The hard part of this site is that it asks for opposite things within a small area. Acidic side chains sit beside a greasy patch of leucine and proline, with a tyrosine and two lysines along one edge. A binder has to answer the negative charge without burying polar groups against the grease. The target is a blue (type 1) copper domain-containing protein from Gemmatimonadota, and the binder is a nanobody. Both the structures and the better-or-worse calls below are computed, the latter from interface scores on predicted models; nothing here is measured.

Target sequence: MRTIRHSAVLGALLLAAACGGGEPKEAAKPEQAAQPAATGAVIEVIATTDDKGNYFEPKEITAKPGDVLRFKLVTGVHNVDFLPDSNPGKTGLPPASAFLQLPGQTIDIPLTFGEGDFYFQCDPHALLGMKGKVHVKK

Starting nanobody: QVQLQESGGGLVQAGGSLRLSCAASGTFFGISLMGWYRQAPGKERELVAGITRGGRTFYADSVKSRFTISRDNAKNTVYLQMNSLKPEDTAVYYCAAEDARGDDLDYWGQGTQVTVSS

Backbone model:
């Protein structure tokens, strides 16, 4: 019985091996100072295709700075794009996402680009109505 | 308001080529996205190809490698080069454009018929 330090164990990345650890920490993880973990709400937005067409649900979201939009694929093939040309005057927007292609896949978009009203779309389906807005305010 | 003028449709034999053009005119804040959509009888309108103002493109899987979308931002004109046409490409092809101002500022052309004979 000894394959790897299975650990993996349990964890793994965690357990193992060599770092043995004189100090009990977890502190090895680089904390992002600009984005506090778990301080904002996670707001789920589904991306889907059904008899009603291609859409996000909800299409319009109110959120606070630091919240996270979690886009979850239900069916179809969709991406999320805060298209800069449709968000004039906004900076720091995420790039167009890769396509979600497997049911249950998610993409998290932390709302770290300031207060305001922000437009997002699924690129191939935007002109078929697959659009959304998030209003970010304290 | 924006008006979209399509041209280039017609009848062509399978294996042939057509080039569609669509020019946007009128008053608009900025055209963020332009695209081609098609609708065959009894089917829903579907994406063919789209292009952002920055030149990023996307295609329906059924037309990848055969169709090429391009855009002239100075003329607010979008083109669709359709090669290796198949009978299943027969449809009305619509040009569409998104004004950067939001939801109610999407514009559609009248459509142009493309018929691919076997």
């Amino acid at each position: 019985m000894r394959t790897i330090r299975h650990s993996a164990v349990l964890g793994a990345l965690l357990l193992a091996a060599a770092c043995g650890g004189g100090e009990p920490k977890e502190a090895a993880k680089p904390e992002q100072a600009a984005q506090p973990a778990a301080t904002g709400a996670v707001i789920e937005v589904i991306a889907t295709t059904d008899d009603k067409g291609n859409y996000f649900e909800p299409k319009e979201i109110t959120a606070k700075p630091g919240d996270v939009l979690r886009f979850k694929l239900v069916t179809g093939v969709h991406n999320v794009d805060f298209l800069p040309d449709s968000n004039p005057g906004k900076t720091g927007l995420p790039p167009a996402s890769a396509f979600l292609q497997l049911p249950g896949q998610t993409i998290d978009i932390p709302l770290t680009f300031g207060e305001g009203d922000f437009y997002f779309q699924c690129d191939p389906h935007a002109l078929l109505g697959m659009k959304g807005k998030v209003h970010v305010k304290k | 308001q924006v008006q979209l003028q399509e041209s280039g449709g017609g009848l062509v034999q399978a294996g042939g080529s057509l080039r569609l053009s669509c020019a946007a005119s009128g008053t608009f804040f900025g055209i963020s996205l332009m695209g081609w959509y098609r609708q065959a009888p009894g089917k829903e309108r579907e994406l063919v190809a789209g292009i952002t103002r920055g030149g990023r493109t996307f295609y329906a899987d059924s037309v990848k490698s055969r169709f090429t979308i391009s855009r002239d931002n100075a003329k607010n004109t979008v083109y669709l080069q359709m090669n290796s046409l198949k009978p299943e490409d027969t449809a009305v092809y619509y040009c569409a454009a998104e004004d950067a101002r939001g939801d109610d500022l999407d514009y559609w052309g009248q459509g142009t018929q493309v018929t691919v004979s076997s």

On the target, the acids are Asp81, Asp85 and Asp123, the greasy patch is mainly Leu83, Pro124, Leu127 and Leu128, and the edge holds Tyr119, Lys131 and Lys133. The starting nanobody is the first parent. Each mutant is compared with the current parent, which changes only when a mutant is predicted to beat it.

### Mutant 1: positions 29, 33 and 106

The edits are isoleucine in place of Phe29, arginine in place of Leu33 (both CDR1) and asparagine in place of Asp106 (CDR3). Predicted affinity falls sharply, and the parent stays. Leu33 rests against the target's Leu127; Arg33 still does, and adds hydrogen bonds to Ser86, Tyr119 and Gln121. Asp106 gives up its salt bridge with Lys131, since asparagine has no charge to offer. The binder also shifts, and Ser32 and Arg53 lose their contacts with Asp85. Position 29 has no steady contact either way. The lost charge pair may contribute, but the three edits can't be separated.

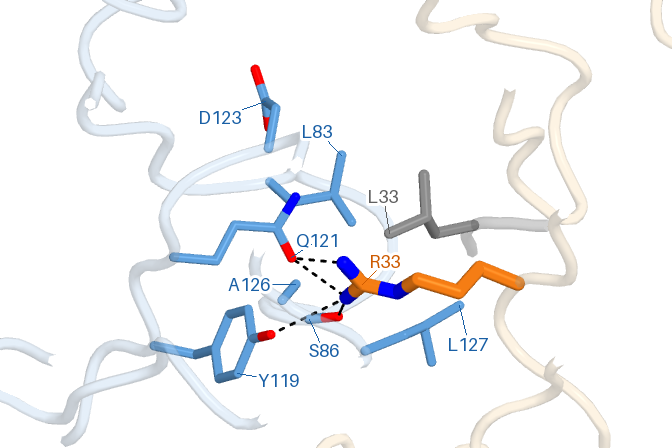
Arginine in place of the binder's Leu33 (old side chain gray, new one orange), with target residues including Ser86, Tyr119, Gln121 and Leu127 in blue. These views use one predicted model apiece and draw its polar contacts as dashes; some don't hold up in repeat predictions, and the text doesn't count them.

### Mutant 2: positions 32, 54 and 56

Here asparagine stands in place of Ser32 (CDR1), leucine in place of Gly54 and asparagine in place of Arg56 (both CDR2). The combination is predicted to be strongly deleterious, so the parent is kept. In the parent, Ser32 touches Asp85 and hydrogen-bonds to Ser86, while Arg56 forms salt bridges with Asp81 and Asp123. The model finds no reliable placement for the mutant, so its new contacts can't be read. Neutral asparagine can't replace arginine's positive charge between two acids, which probably hurts, though the blame may be shared.

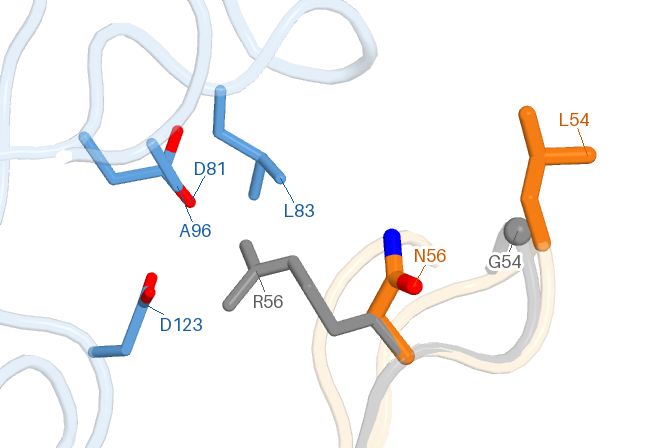
Asparagine in place of Arg56 and leucine in place of Gly54, laid onto the earlier design's pose, with target residues Asp81, Leu83, Ala96 and Asp123.

### Mutant 3: positions 52, 100 and 106

Proline replaces Thr52 (CDR2), leucine replaces Ala100 and proline replaces Asp106 (both CDR3). A large loss of affinity is predicted, and nothing carries forward. Thr52 sits against Leu83, Ala100 lies lightly near Asp85 and Ser86, and Asp106 pairs with Lys131 while resting on Leu127. No dependable binding pose emerges for the mutant. Proline can't supply the negative charge that Lys131 meets in the parent, a likely part of the problem, but the set doesn't isolate it.

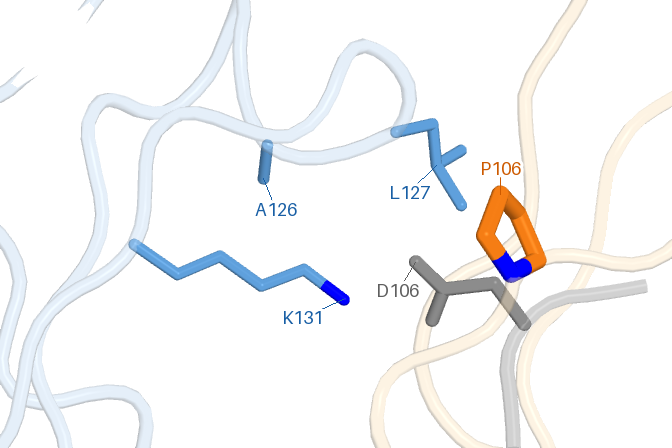
Proline in place of the binder's Asp106, with target residues Ala126, Leu127 and Lys131.

### Mutant 4: position 98

The single edit is leucine in place of Glu98, in CDR3. It is predicted to be beneficial, and this mutant becomes the new parent. Glu98 hydrogen-bonds to the target's Tyr119; Leu98 gives up that bond and lies against the same tyrosine instead. A plausible reason is that a nonpolar side chain suits the aromatic ring and nearby leucine better than a charged one with no basic partner in the model.

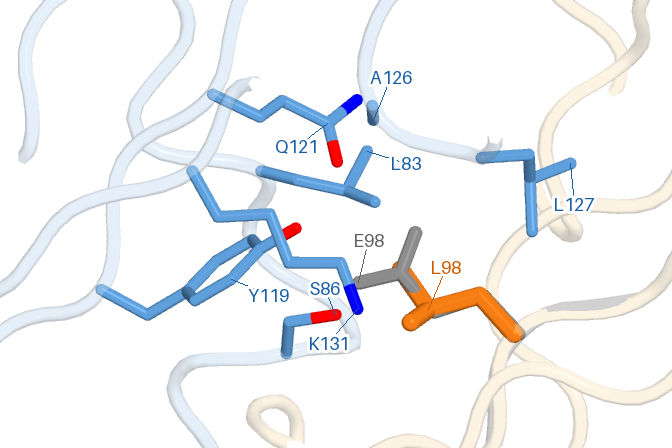
Leucine in place of the binder's Glu98, with target residues including Tyr119, Gln121, Leu127 and Lys131.

### Mutant 5: position 58

Isoleucine takes the place of Phe58, in CDR2. Alone on this parent, the edit is expected to reduce affinity greatly, and it is dropped. Phe58 lies firmly against Asp123 and Pro124. Ile58 keeps only light contact with them and with Phe99, probably because it is smaller and lacks the aromatic ring.

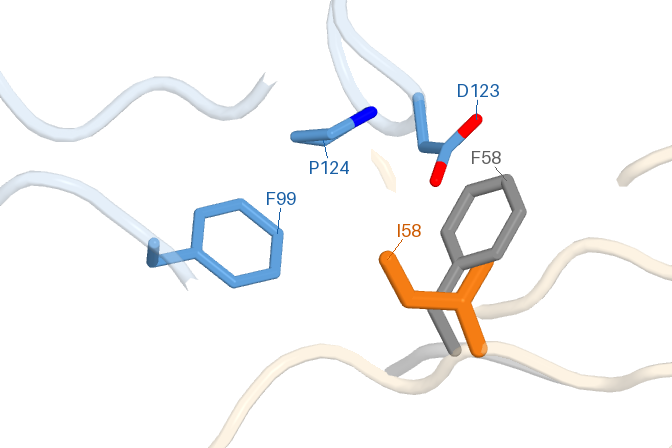
Isoleucine in place of the binder's Phe58, with target residues Phe99, Asp123 and Pro124.

### Mutant 6: positions 29, 58 and 103

This one combines serine in place of Phe29, isoleucine in place of Phe58 and valine in place of Asp103 (CDR3). Predicted affinity falls, though less drastically than in the mutants rejected so far, and the parent holds. Ile58 leaves Asp123 and Pro124 for Phe99. Asp103 loses its salt bridge with Lys133, while Val103 rests on Tyr119 and keeps the backbone hydrogen bond to Lys131. Leu98 loses its own contact with Tyr119. Ile58 is already predicted to be harmful alone on this parent, so it may account for much of the loss; Val103 can't be judged here.

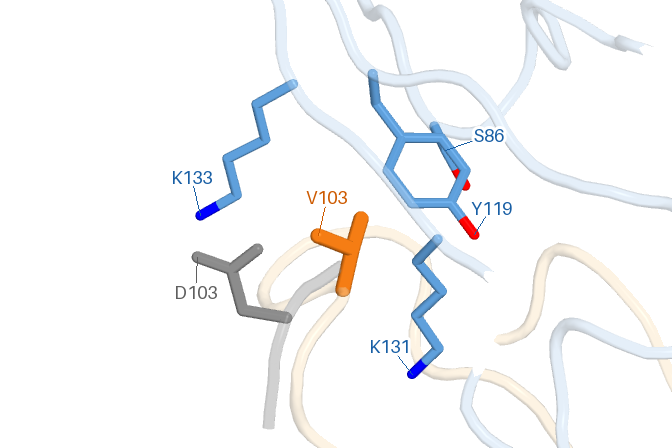
Valine in place of the binder's Asp103, with target residues Ser86, Tyr119, Lys131 and Lys133.

### Mutant 7: positions 53, 54 and 97

Proline goes in place of Arg53, arginine in place of Gly54 (both CDR2) and threonine in place of Ala97 (CDR3). The set is predicted to be heavily deleterious and is not kept. Arg53 lies against Asp85, with Gly54 close by, and Ala97 makes slight contact with Leu127. The mutant's pose is too uncertain to show what replaces these contacts. Position 54 gains a positive charge as position 53 loses one, so charge count alone doesn't explain the result.

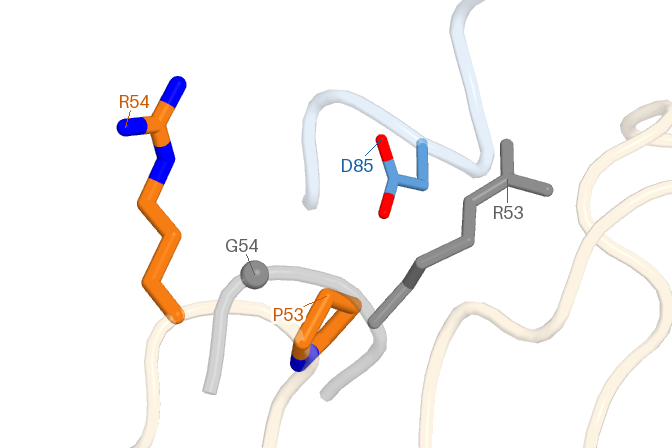
Proline in place of Arg53 and arginine in place of Gly54, with target residue Asp85.

### Mutant 8: positions 35, 52 and 56

The edits are valine in place of Gly35 (CDR1), asparagine in place of Thr52 and phenylalanine in place of Arg56 (both CDR2). A severe drop in affinity is predicted, leaving the parent unchanged. Gly35 is near Leu127, Thr52 touches Leu83, and Arg56 bridges Asp81 and Asp123. Again the model gives no trustworthy pose. Phenylalanine has no charge for those two acids, a probable cost, but the other edits may matter too.

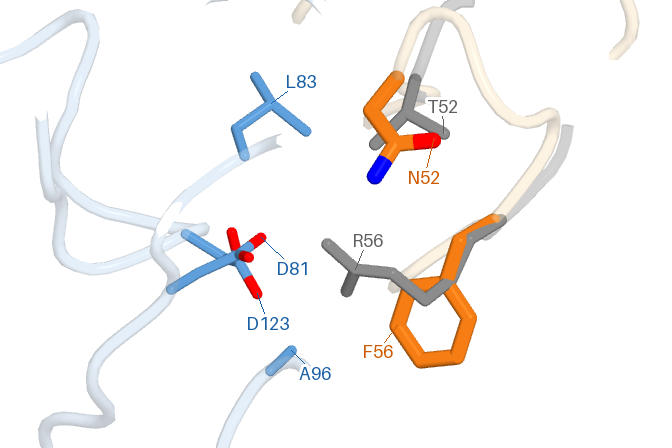
Phenylalanine in place of Arg56 and asparagine in place of Thr52, laid onto the earlier design's pose, with target residues Asp81, Leu83, Ala96 and Asp123.

### Mutant 9: positions 34, 100 and 103

Threonine replaces Met34 (CDR1), glycine replaces Ala100 and valine replaces Asp103 (both CDR3). Together they are expected to enhance affinity, and all three join the parent. Position 34 has no steady target contact, and position 100 stays lightly placed by Asp85 and Ser86. The visible change is at 103, where the salt bridge with Lys133 gives way to contact with Tyr119 while the backbone hydrogen bond to Lys131 remains. Nonpolar valine may suit the tyrosine, but the gain belongs to the trio.

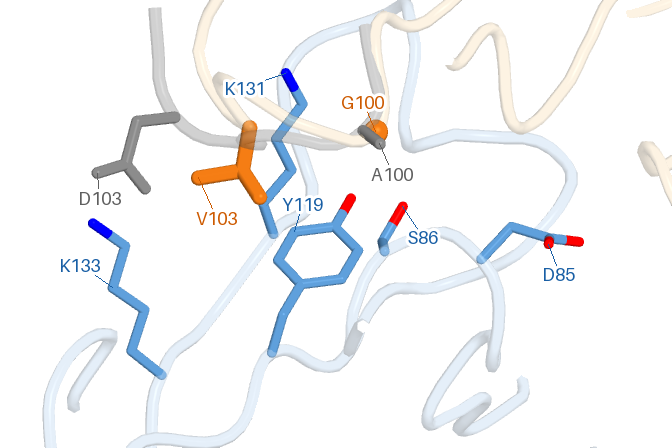
Valine in place of Asp103 and glycine in place of Ala100, with target residues Asp85, Ser86, Tyr119, Lys131 and Lys133.

### Mutant 10: position 53

Isoleucine stands in place of Arg53, in CDR2. The edit is predicted to be strongly deleterious, and the arginine stays. Both side chains lie against Asp85, so contact alone doesn't separate them. The likely difference is polarity: isoleucine offers an acid neither charge nor a hydrogen bond.

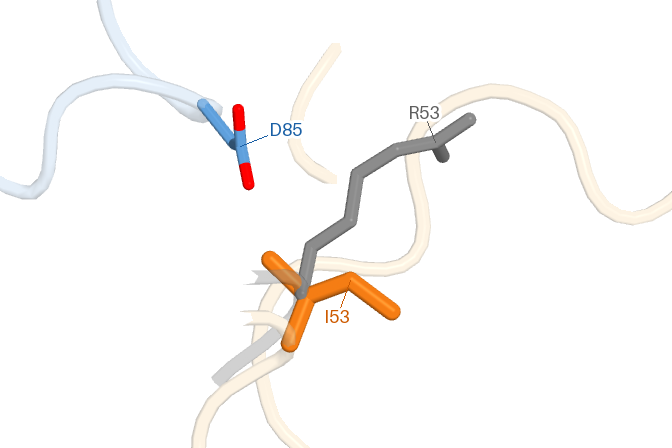
Isoleucine in place of the binder's Arg53, with target residue Asp85.

### Mutant 11: position 56

Tyrosine takes the place of Arg56, in CDR2. A large predicted loss follows, so the parent keeps its arginine. The salt bridges with Asp81 and Asp123 disappear; Tyr56 rests on Phe99 and hydrogen-bonds to Gln101. The whole pose moves, costing Ser32 its contacts with Asp85 and Ser86 and Thr52 its contact with Leu83. As a single edit, this points to the value of a positive charge here.

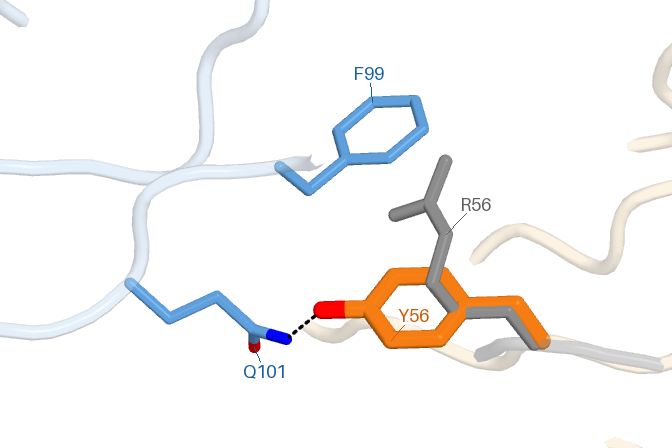
Tyrosine in place of the binder's Arg56, the old binder laid onto the new pose, with target residues Phe99 and Gln101.

### Mutant 12: positions 52, 58 and 102

Phenylalanine replaces Thr52, isoleucine replaces Phe58 (both CDR2) and aspartate replaces Gly102 (CDR3). Predicted affinity rises, and the three edits are carried forward. Phe52 covers Leu83 and also reaches Asp123, where Thr52 touches only Leu83. Ile58 keeps Asp123 but loses Pro124, and Asp102 has no steady contact. Gly100 gains a backbone hydrogen bond to Ser86, while Ser32 loses its own. The larger aromatic at 52 may offset the smaller side chain at 58, though the trio doesn't prove it.

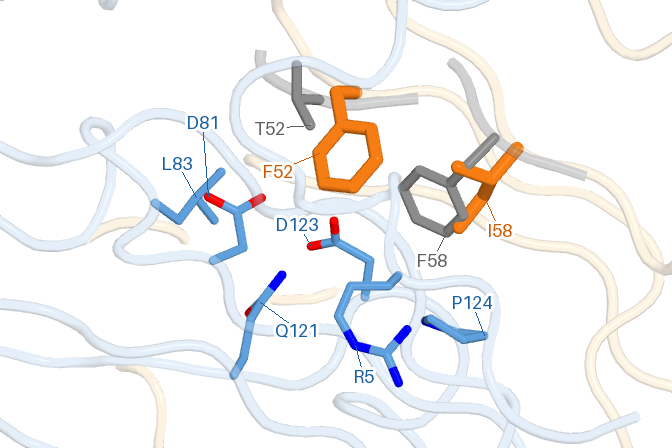
Phenylalanine in place of Thr52 and isoleucine in place of Phe58, with target residues including Leu83, Asp123 and Pro124.

### Mutant 13: positions 33, 100 and 101

Asparagine goes in place of Leu33 (CDR1), isoleucine in place of Gly100 and asparagine in place of Arg101 (both CDR3). The combination is predicted to reduce affinity severely and is discarded. Leu33 rests on Leu127, Gly100 makes its backbone hydrogen bond to Ser86, and Arg101 has no steady contact. The mutant's placement is unreliable. Polar asparagine is a poor match for Leu127, one possible reason among several.

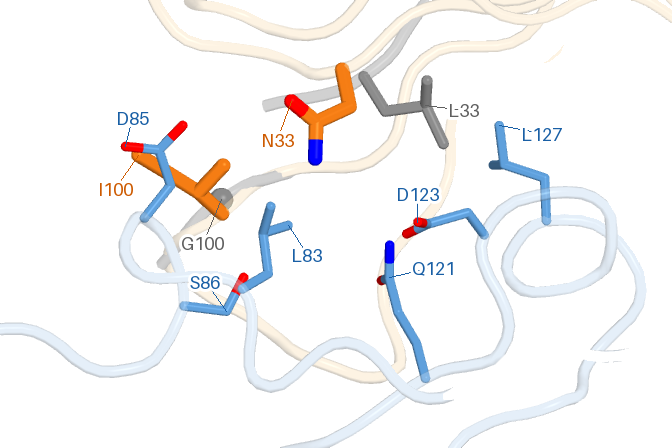
Isoleucine in place of Gly100 and asparagine in place of Leu33, laid onto the earlier design's pose, with target residues including Asp85, Ser86 and Leu127.

### Mutant 14: position 53

Asparagine takes the place of Arg53. The edit is predicted to be essentially neutral, so the parent retains arginine. In this parent Arg53 forms a salt bridge with Asp85; Asn53 forms a hydrogen bond to it instead. A polar partner for the acid seems to be enough, even without the charge.

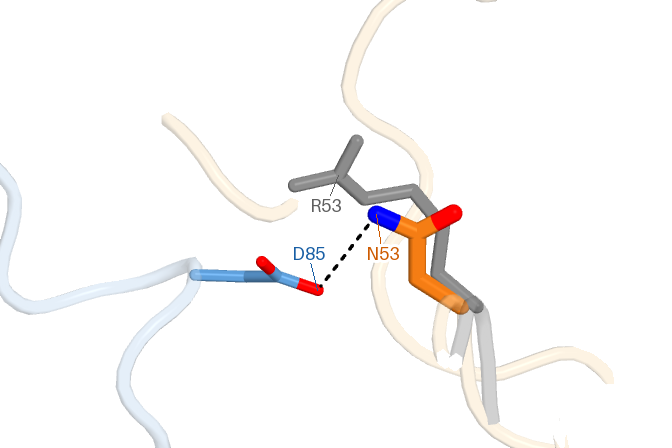
Asparagine in place of the binder's Arg53, with target residue Asp85.

### Mutant 15: position 100

Glutamate stands in place of Gly100, in CDR3. This single edit is predicted to be highly deleterious, and glycine remains. The parent's backbone hydrogen bond to Ser86 can't be confirmed in the mutant, whose pose is unsettled. A bulky acidic side chain near Asp85 is probably unwelcome in both size and charge.

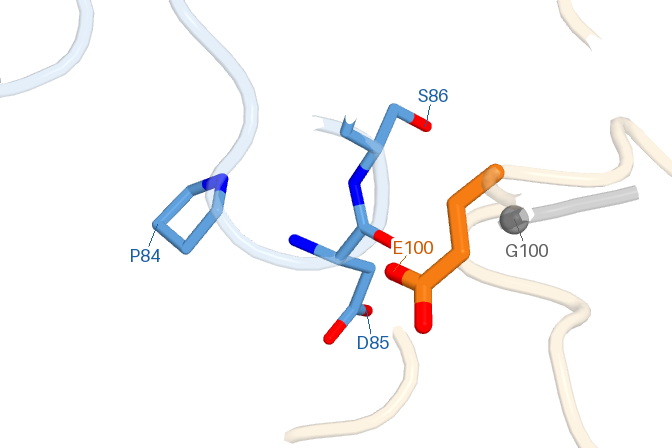
Glutamate in place of the binder's Gly100, laid onto the earlier design's pose, with target residues Pro84, Asp85 and Ser86.

### Mutant 16: positions 32, 52 and 53

The edits are glutamate in place of Ser32 (CDR1), leucine in place of Phe52 and phenylalanine in place of Arg53 (both CDR2). Affinity is predicted to drop steeply, and the parent survives intact. Glu32 brings a negative charge close to Asp85, and Phe53 replaces the salt bridge to that acid with a faint touch on Leu83. Leu52 moves off Leu83 to Phe99 and Pro124, keeping Asp123. Arg56 also loses both salt bridges. Poorer charge matching is the likely theme, without a single culprit.

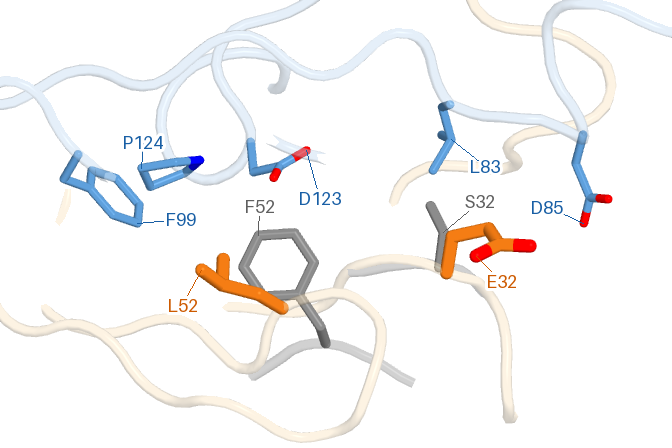
Leucine in place of Phe52 and glutamate in place of Ser32, the old binder laid onto the new pose, with target residues Leu83, Asp85, Phe99, Asp123 and Pro124.

### Mutant 17: positions 33, 97 and 100

Tryptophan replaces Leu33 (CDR1), threonine replaces Ala97 and glutamine replaces Gly100 (both CDR3). A large predicted loss results, and none of the edits is adopted. Trp33 still rests on Leu127, and Thr97 stays near it. Gln100 hydrogen-bonds to the backbone of Asp85, but the backbone bond to Ser86 is gone. Arg53 keeps contact with Asp85 without its salt bridge, and Ala96 loses Leu127, while Asp104 gains a salt bridge with Lys133. Bulkier side chains at 33 and 100 may disturb the fit, but the contacts don't settle which edit matters most.

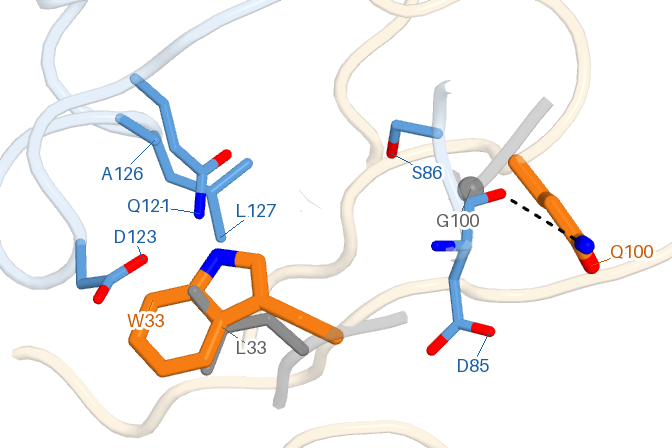
Tryptophan in place of Leu33 and glutamine in place of Gly100, with target residues including Asp85, Ser86, Gln121 and Leu127.

### Where the parent ends up

The best design is the parent set by mutant 12. It carries Thr34, Phe52, Ile58, Leu98, Gly100, Asp102 and Val103, and its predicted affinity is far above that of the starting nanobody.

Final nanobody: QVQLQESGGGLVQAGGSLRLSCAASGTFFGISLTGWYRQAPGKERELVAGIFRGGRTIYADSVKSRFTISRDNAKNTVYLQMNSLKPEDTAVYYCAALDGRDVDLDYWGQGTQVTVSS

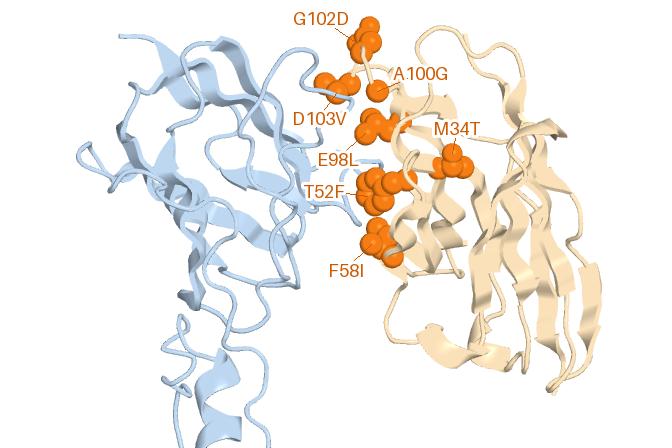
The whole final complex, target pale blue and binder pale orange, with side chains that differ from the start as orange spheres.

### What this target wants from a binder

The predictions favor a positive charge at 56, between Asp81 and Asp123: asparagine, phenylalanine and tyrosine all fare badly there, and tyrosine does so alone. Position 53 needs a polar partner for Asp85. Arginine and asparagine score about equally, while isoleucine alone is costly.

The greasy patch favors nonpolar side chains. Leucine at 98 is the clearest gain, since it is tested alone. Leucine at 33 is the safe choice against Leu127, because arginine, asparagine and tryptophan all appear in losing sets, though never alone. Phenylalanine at 52 and valine at 103 belong to winning sets, so their individual credit is unproven. Isoleucine at 58 depends on context: harmful alone on an earlier parent, yet part of a later gain.

Keep position 100 small. Glutamate alone is predicted to be very damaging, and leucine, isoleucine and glutamine all sit in losing sets. Aspartate at 106, paired with Lys131, also looks worth keeping, although both replacements come with other edits. Above all, avoid adding negative charge near Asp85 or removing the positive charge that faces Asp81 and Asp123.